# A minibinder against the hydrogenase maturation factor HypA

A tyrosine stood out from a loop of the target, hydrogenase maturation factor HypA from a Candidatus Bathyarchaeota archaeon, and met a cluster of phenylalanines on the starting 72-residue minibinder. The binder's helices covered the hydrophobic surface nearby, while its strands paired with the target's last strand. Structures and outcomes alike were computed, with each verdict set by a score for the predicted interface rather than by experiment.

Target sequence: MLHEFSTAQTIIETIIKVAEKHNAKCVTEVNLEIGALTLLNIEQLTFSLKVLSEKTIVEGAKFKINYTPVKLKCLKCGYENIVKAEELNYEWPEFVFQFKCLKCGSKEVEAVEGKSCIIKDIKIKV

Starting binder sequence: QIFKSGKGESSIYLYYNYNVSEEFKSIFIPFFIKKMKKTKDPELAEGIKNFLKLLFNLTEEEFEELEKEVSQ

Predicted starting complex, target first:
Amino acid sequence: MLHEFSTAQTIIETIIKVAEKHNAKCVTEVNLEIGALTLLNIEQLTFSLKVLSEKTIVEGAKFKINYTPVKLKCLKCGYENIVKAEELNYEWPEFVFQFKCLKCGSKEVEAVEGKSCIIKDIKIKV
Amino acid sequence: QIFKSGKGESSIYLYYNYNVSEEFKSIFIPFFIKKMKKTKDPELAEGIKNFLKLLFNLTEEEFEELEKEVSQ
């Protein structure tokens, strides 16, 4: 399953609807913002987008993905740090040990970045 | 095919946010709670609980209620 495949399907369906509303002949570029807390593997997401775009007006579009790592803010001391997980792989739940303040060690932290999954814009030809 | 290089392209700005959808919740909440309950490592169990609270902005009471619902 595919968390990536299902997410990609929603993205492609949304893009097609918007593009068709604007009389697009094809979509040439898709700009996405994807946060690490979505637990999406970017390589798998990109593959799913390409497969699901085949034989649609999105086929051949360039997918530009802006990946946002998790930024934590400590609720005890206010220190901010990046969770250095190039992949947050849910099959390896030990990744949760990284969710702590690097300055004071507190586990009372909040995520101030890394949750987004956004279709920002598309480019079309009419 | 009528597409012209450099011209005839338009940008459509849309804002579609798929963050923390019902699909995401339906998959990952049961998955992580099962992991939390099965592990013999108390640090991992606590880590998973804190992660779920952070991900969904839950209080301790809200987490306990969520855990009861999944355990049924």
């Amino acid at each position: 399953m595919l968390h990536e495949f299902s997410t990609a399907q929603t993205i492609i369906e949304t893009i097609i609807k918007v593009a068709e509303k604007h009389n697009a002949k094809c979509v040439t570029e898709v700009n996405l913002e994807i946060g690490a807390l979505t637990l999406l593997n970017i390589e798998q997401l990109t593959f799913s987008l390409k497969v699901l775009s085949e034989k649609t007006i999105v086929e051949g579009a360039k997918f530009k993905i802006n990946y946002t790592p998790v930024k934590l803010k400590c609720l005890k001391c206010g220190y901010e740090n990046i969770v250095k997980a190039e992949e947050l792989n849910y099959e390896w739940p030990e990744f949760v040990f990284q969710f702590k303040c690097l300055k004071c060690g507190s586990k009372e932290v909040e995520a101030v970045e890394g949750k987004s999954c956004i279709i920002k814009d598309i480019k079309i030809k009419v | 095919q009528i597409f012209k290089s450099g011209k005839g392209e338009s940008s459509i700005y849309l804002y579609y946010n798929y963050n923390v959808s019902e699909e995401f919740k339906s998959i990952f909440i049961p998955f992580f709670i099962k992991k939390m309950k099965k592990t013999k490592d108390p640090e991992l169990a606590e880590g998973i609980k804190n992660f779920l609270k952070l991900l969904f902005n839950l209080t301790e009471e809200e987490f306990e209620e969520l855990e009861k619902e999944v355990s049924q």

## F28Y and N50P

The first candidate changed both binder helices. F28 had rested against target H3, L39 and the loop tyrosine Y90, while N50 only grazed target K107. The calculation disfavored the pair. Y28 kept only L39, and P50 settled against K107. A hydroxyl may have suited the hydrophobic cluster poorly, or proline may have strained the second helix, but the effects could not be separated.

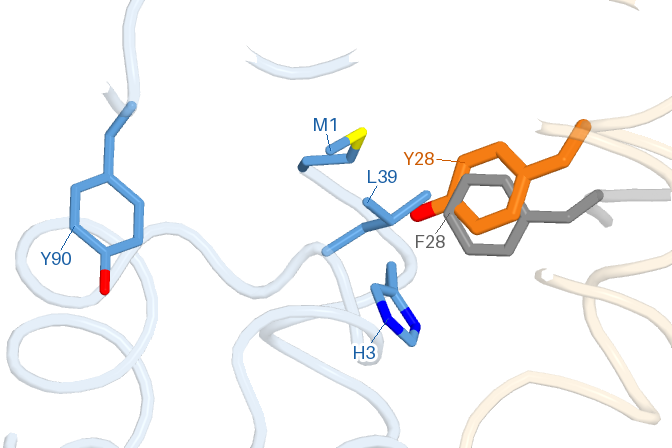
F28Y with target H3, L39 and Y90, showing the old side chain in gray, the new one in orange and the target's residues in blue. The close-ups each come from a single predicted structure, whose polar contacts are dashed; only those that persist from model to model count as bonds in the text.

## F24M

In the binder's first helix, F24 lay against target H3, T38 and L39. With methionine there, the candidate was predicted to bind more tightly, and it became the working design. M24 held T38 and L39 but not H3. Elsewhere, binder L14 gained target D121 and I122 and binder V20 reached target C117, although binder F32 left L39. A flexible hydrophobic chain may have let the helix and strands seat together more easily than a rigid ring did.

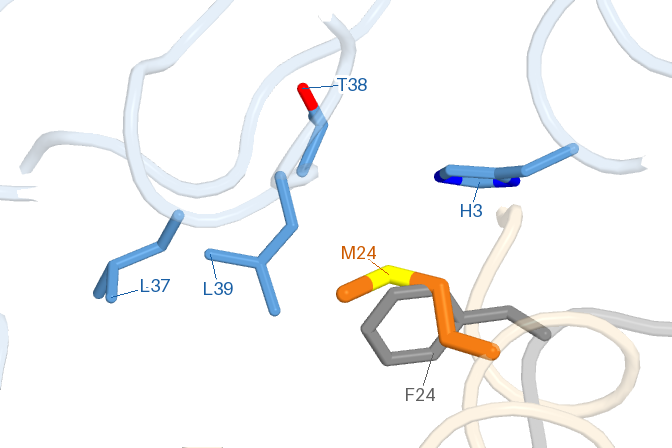
F24M beside target H3, L37, T38 and L39.

## E46D

E46D shortened an acidic side chain in the binder's second helix that had only brushed target K107. The score was essentially unmoved, and the change was not kept. D46 was just as marginal a partner for K107, which suggested that little depended on its length.

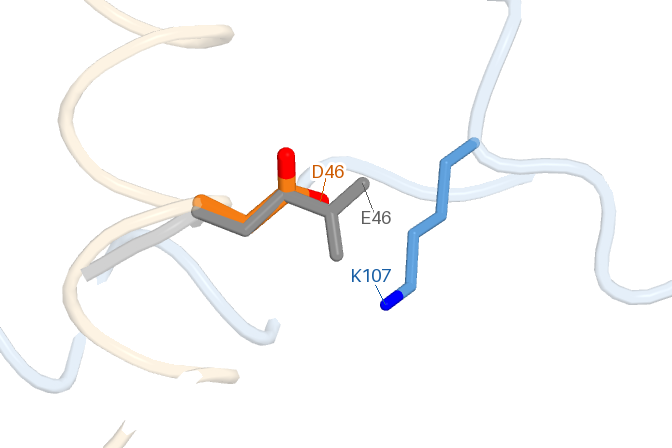
E46D near target K107.

## N17V and K35I

Binder N17, in the third strand, had contacted target I118, and binder K35, in the first helix, had leaned on target P93. Making both hydrophobic gave a candidate that was inferior by the score. V17 merely skimmed target S116, C117 and I118, while I35 moved to target W92. Binder F28 and F31 both lost Y90, a possible cost that could not be assigned to either change alone.

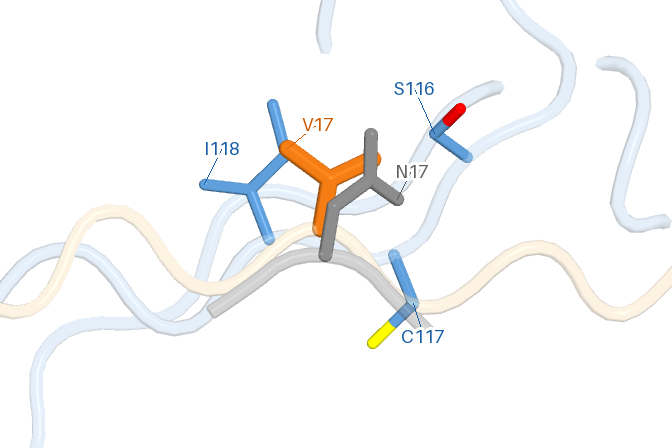
N17V alongside target S116, C117 and I118.

## E23L and L44V

E23 in the binder's first helix had hydrogen-bonded to target S6, and L44 in the second had covered target P93 and F97. This candidate was expected to be a far weaker binder. L23 could not form the hydrogen bond and hardly reached S6, whereas V44 retained both partners. Binder F32, K35 and I48 gained target W92, and F28 and F31 lost Y90. Removing the polar contact was a plausible cause, though it was not tested alone.

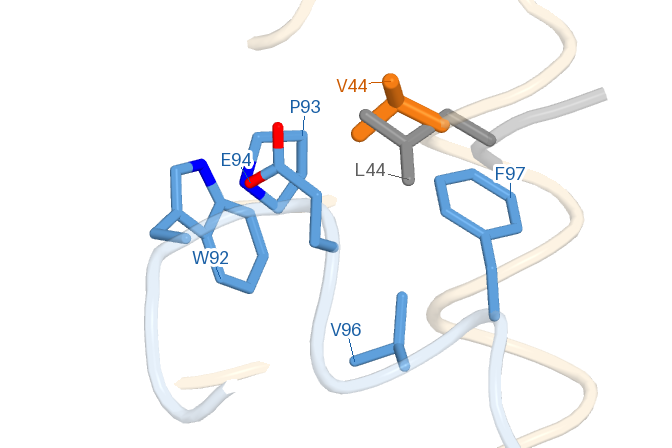
L44V among target W92, P93, V96 and F97.

## F28L

F28L put an aliphatic side chain in place of the binder ring that met target H3, L39 and Y90. Predicted binding weakened. L28 reached the same residues, while binder F32 gained target L39 and binder L54 lost target A111. The contacts did not clearly explain the result, but a broad, flat ring may have filled the space between histidine and tyrosine better.

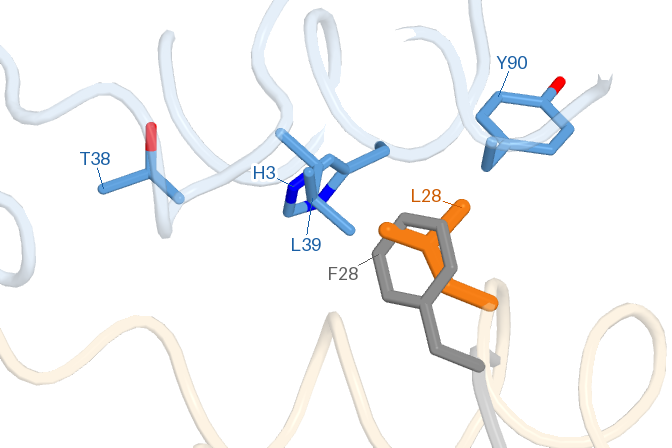
F28L with target H3, T38, L39 and Y90.

## F32M

One helical turn along, binder F32 touched target Y90 and F95. Methionine in its place was disfavored by the calculation. M32 kept only F95, binder F28 lost H3 and Y90, and binder I27 also lost H3. A new salt bridge from binder E46 to target K107 did not make up the difference. The F32 ring probably helped to position its neighbors as well as covering the target.

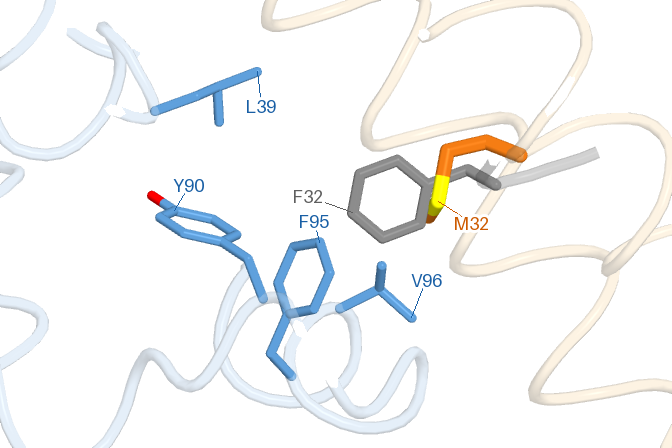
F32M amid target L39, Y90, F95 and V96.

## Y15W

Y15, in the binder's third strand, made backbone hydrogen bonds to target I119 and K120 and laid its ring along K120. Tryptophan scored about the same and was not adopted. W15 preserved those contacts and added target I118, so extra aromatic surface seemed to offer little here.

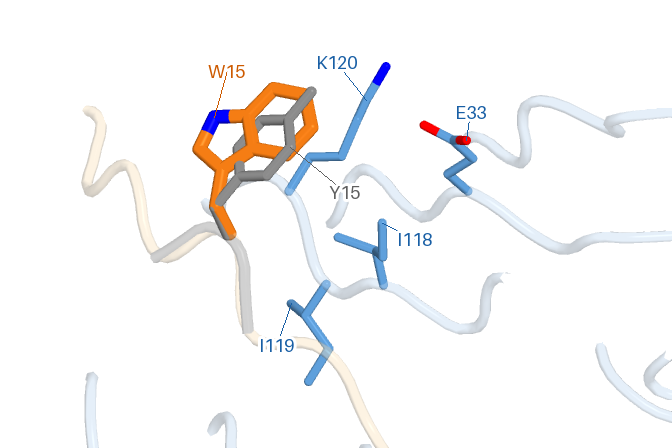
Y15W next to target I118, I119 and K120.

## I27L

Binder I27, which met target H3 from the first helix, was exchanged for its isomer leucine. The calculation had no real preference, and isoleucine stayed. L27 also met H3, suggesting that either branching pattern could supply this contact.

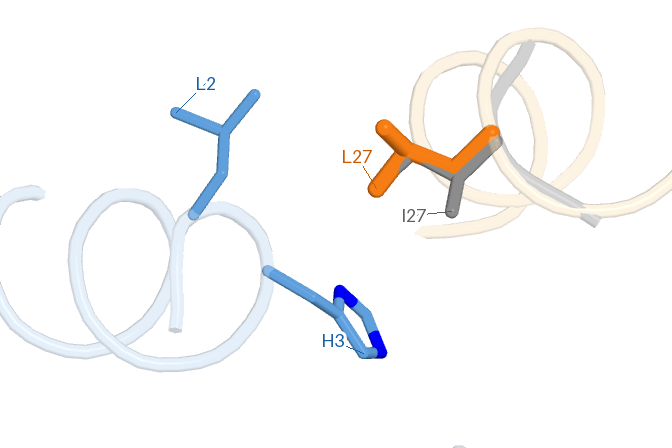
I27L beside target L2 and H3.

## N17D and F28Q

This candidate placed a charge at binder N17, next to target I118, and an amide at binder F28, among target H3, L39 and Y90. It was predicted to bind far more weakly. D17 still touched I118, but Q28 held only L39. Loss of the ring was the likelier cause, given the result for F28L, although the new charge could have contributed.

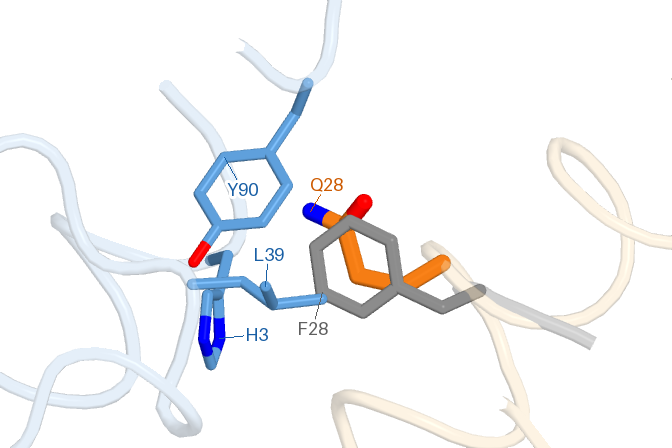
F28Q with target H3, L39 and Y90.

## S5K and G8D

S5, in the binder's first strand, had no lasting contact with the target, and G8, in the second, lay at the fringe of target I124 and K125. Charged residues at both left the prediction about level, and neither was retained. K5 remained out of contact and D8 remained peripheral, apparently forming no useful ion pair with K125.

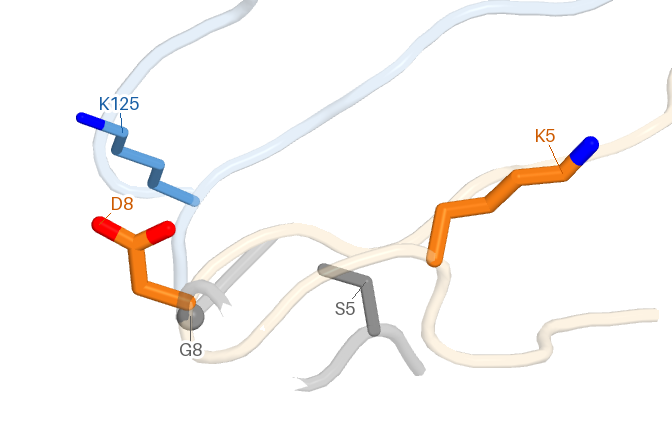
G8D and S5K, shown with target K125.

## Y15S and L55Y

Binder Y15 had lain along target K120, while L55, in the binder's second helix, had touched target L37 and hydrogen-bonded through its backbone to target K115. Changing both produced a candidate far inferior by the score. S15 kept the strand pairing but lost the side-chain contact with K120. Y55 added packing against K115 and a hydrogen bond to the L37 backbone, yet binder L14 lost target D121 and I122, and binder M24 lost target T38. Serine may have weakened the strand, or the bulkier Y55 may have shifted the binder.

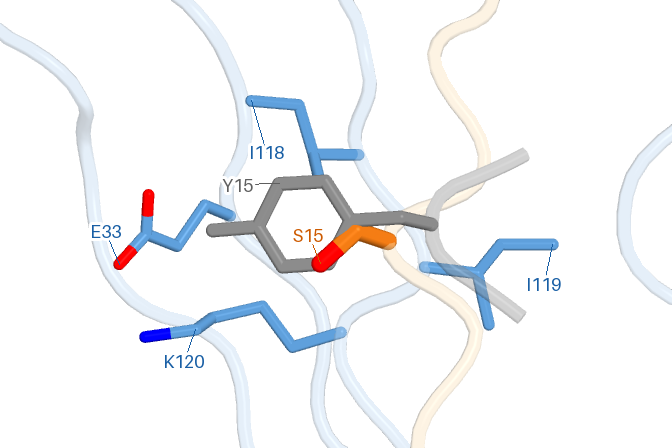
Y15S next to target I118, I119 and K120.

## E23K

E23K reversed the charge of the binder residue that hydrogen-bonded to target S6. Expected binding hardly changed, so glutamate remained. K23 bonded to both S6 and T10 of the target. Hydroxyl groups can donate or accept hydrogen bonds, which may explain why either charge served while the candidate carrying leucine fared poorly.

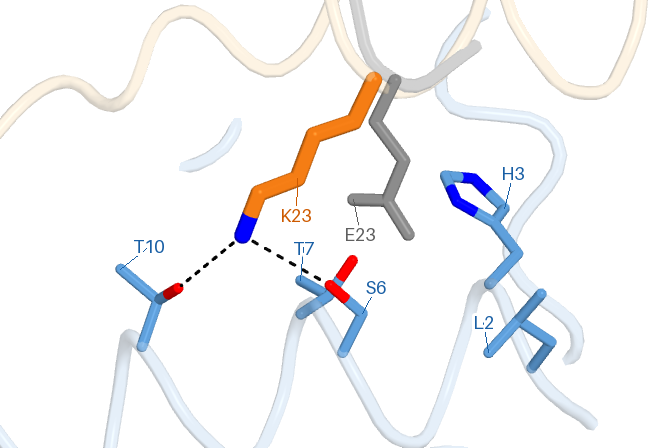
E23K facing target S6, T7 and T10.

## G47M

G47, in the binder's second helix, had scarcely reached target V96. Methionine there was neither favored nor disfavored, and it was not carried forward. M47 contacted target V96, F97 and K107, and binder E46 formed a salt bridge with K107, but binder K35 and L44 lost target P93. The gains and losses may have cancelled.

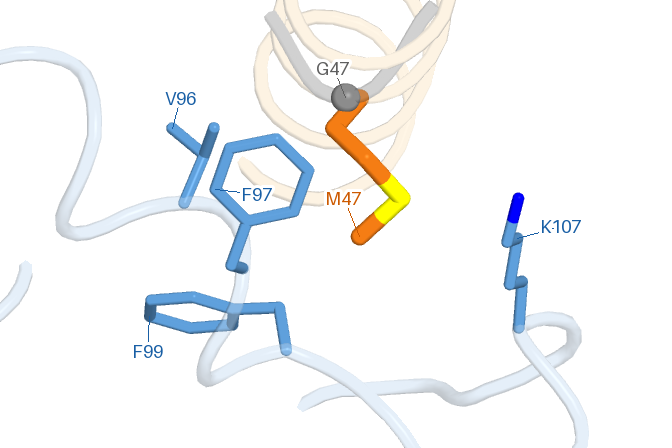
G47M among target V96, F97, F99 and K107.

## Y18I and L44V

From a binder loop, Y18 had contacted target T10, I11, T14, C117 and I119, with hydrogen bonds to T14 and the T10 backbone and a backbone pairing with C117. Binder L44 had covered target P93 and F97. The calculation favored this candidate, which became the working design.

I18 gave up T14 and the hydrogen bond to T10 but kept the other packing and the C117 pairing. V44 retained P93 and F97, and binder N57 gained a hydrogen bond to target K115. A compact hydrophobic residue may have fitted better between the target's helix and strand. Since L44V had also appeared in a strongly disfavored candidate, Y18I was a tempting explanation, but neither change was tested alone.

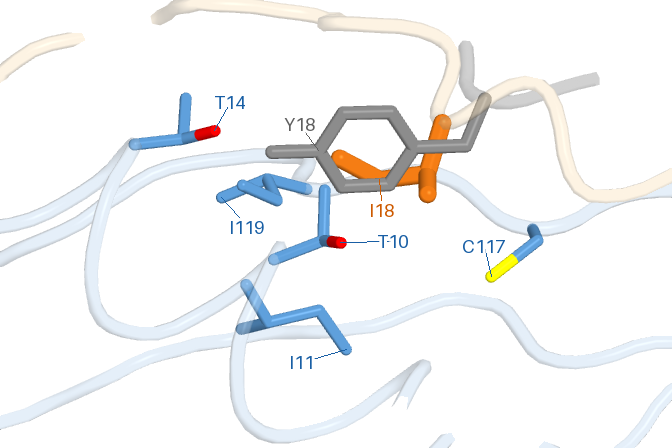
Y18I with target T10, I11, T14, C117 and I119.

## F28N and V44H

Polar residues replaced binder F28, the partner of target H3, L39 and Y90, and binder V44, the partner of target P93 and F97. Much weaker binding was predicted. N28 kept only L39, H44 kept only P93, and binder F51 lost target L37. Both changes probably left hydrophobic surface poorly covered, in unknown proportions.

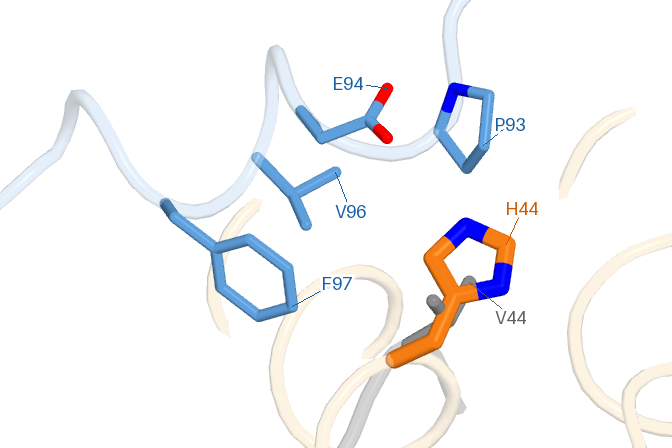
V44H near target P93, E94, V96 and F97.

## L14M

L14, in a binder loop, touched target V18, D121 and I122 and paired its backbone with target K120. The methionine candidate was comparable by the score, and leucine was kept. M14 preserved the pairing and traded D121 for target I119, which binder Y16 in turn lost. The packing seemed to have been redistributed without net gain.

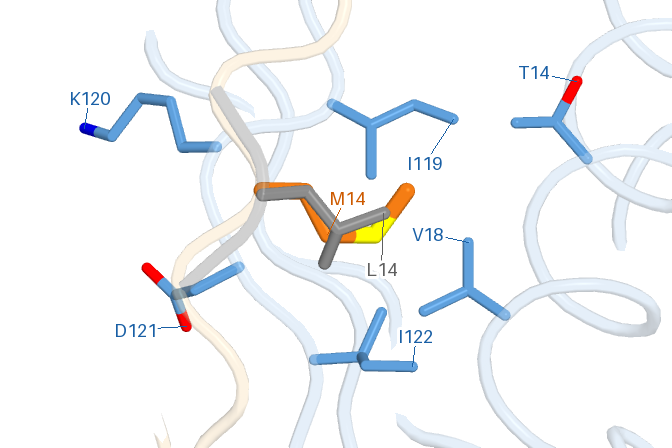
L14M beside target V18, I119, K120, D121 and I122.

## The design with Y18I, F24M and L44V

The best design carried F24M together with Y18I and L44V. It was far superior to the start by the score, and its interface was predicted with confidence. In this model, binder M24 touched target H3 as well as T38 and L39.

Final binder sequence: QIFKSGKGESSIYLYYNINVSEEMKSIFIPFFIKKMKKTKDPEVAEGIKNFLKLLFNLTEEEFEELEKEVSQ

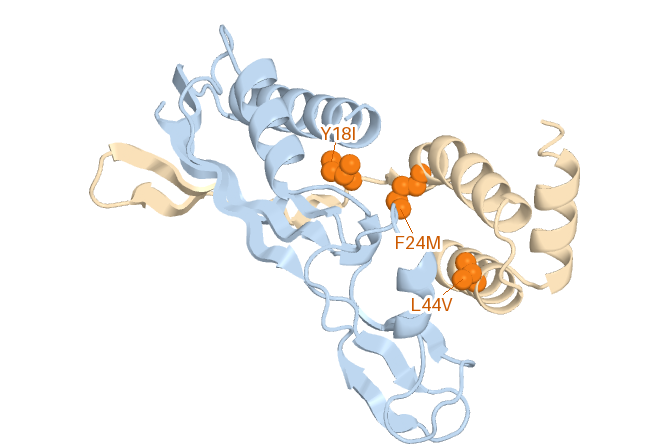
The whole final complex, with the target in pale blue, the binder in pale orange and the side chains that differ from the start as orange spheres.

## What the predictions favored against HypA

The favored designs combined strand pairing with hydrophobic cover. Binder positions 10, 12, 14, 15, 16 and 18 made backbone hydrogen bonds along the target strand from C117 to I124. There, the predictions accepted leucine or methionine at 14 and tyrosine or tryptophan at 15. They favored isoleucine at 18 when it came with valine at 44, over target P93 and F97.

On the binder's first helix, the calculation preferred flexible methionine to phenylalanine at 24, but phenylalanine at 28 and 32, around target Y90. Position 23 appeared to need a hydrogen-bonding side chain, of either charge, for target S6. Binder F51, L54 and L55 completed the cover around target L37, F95 and F99, though none was varied alone.

The clearest thing to avoid was loss of a ring in the binder's F28 and F32 pair. Every candidate that replaced either was disfavored, as was every one in which F28 lost target Y90. Proline at binder position 50, histidine at 44, and serine at 15 with tyrosine at 55 were also suspect, on the weaker evidence of paired changes. Peripheral charges and added bulk at 15 or 47 brought no predicted benefit, so fit within the existing interface appeared to matter more than extending it.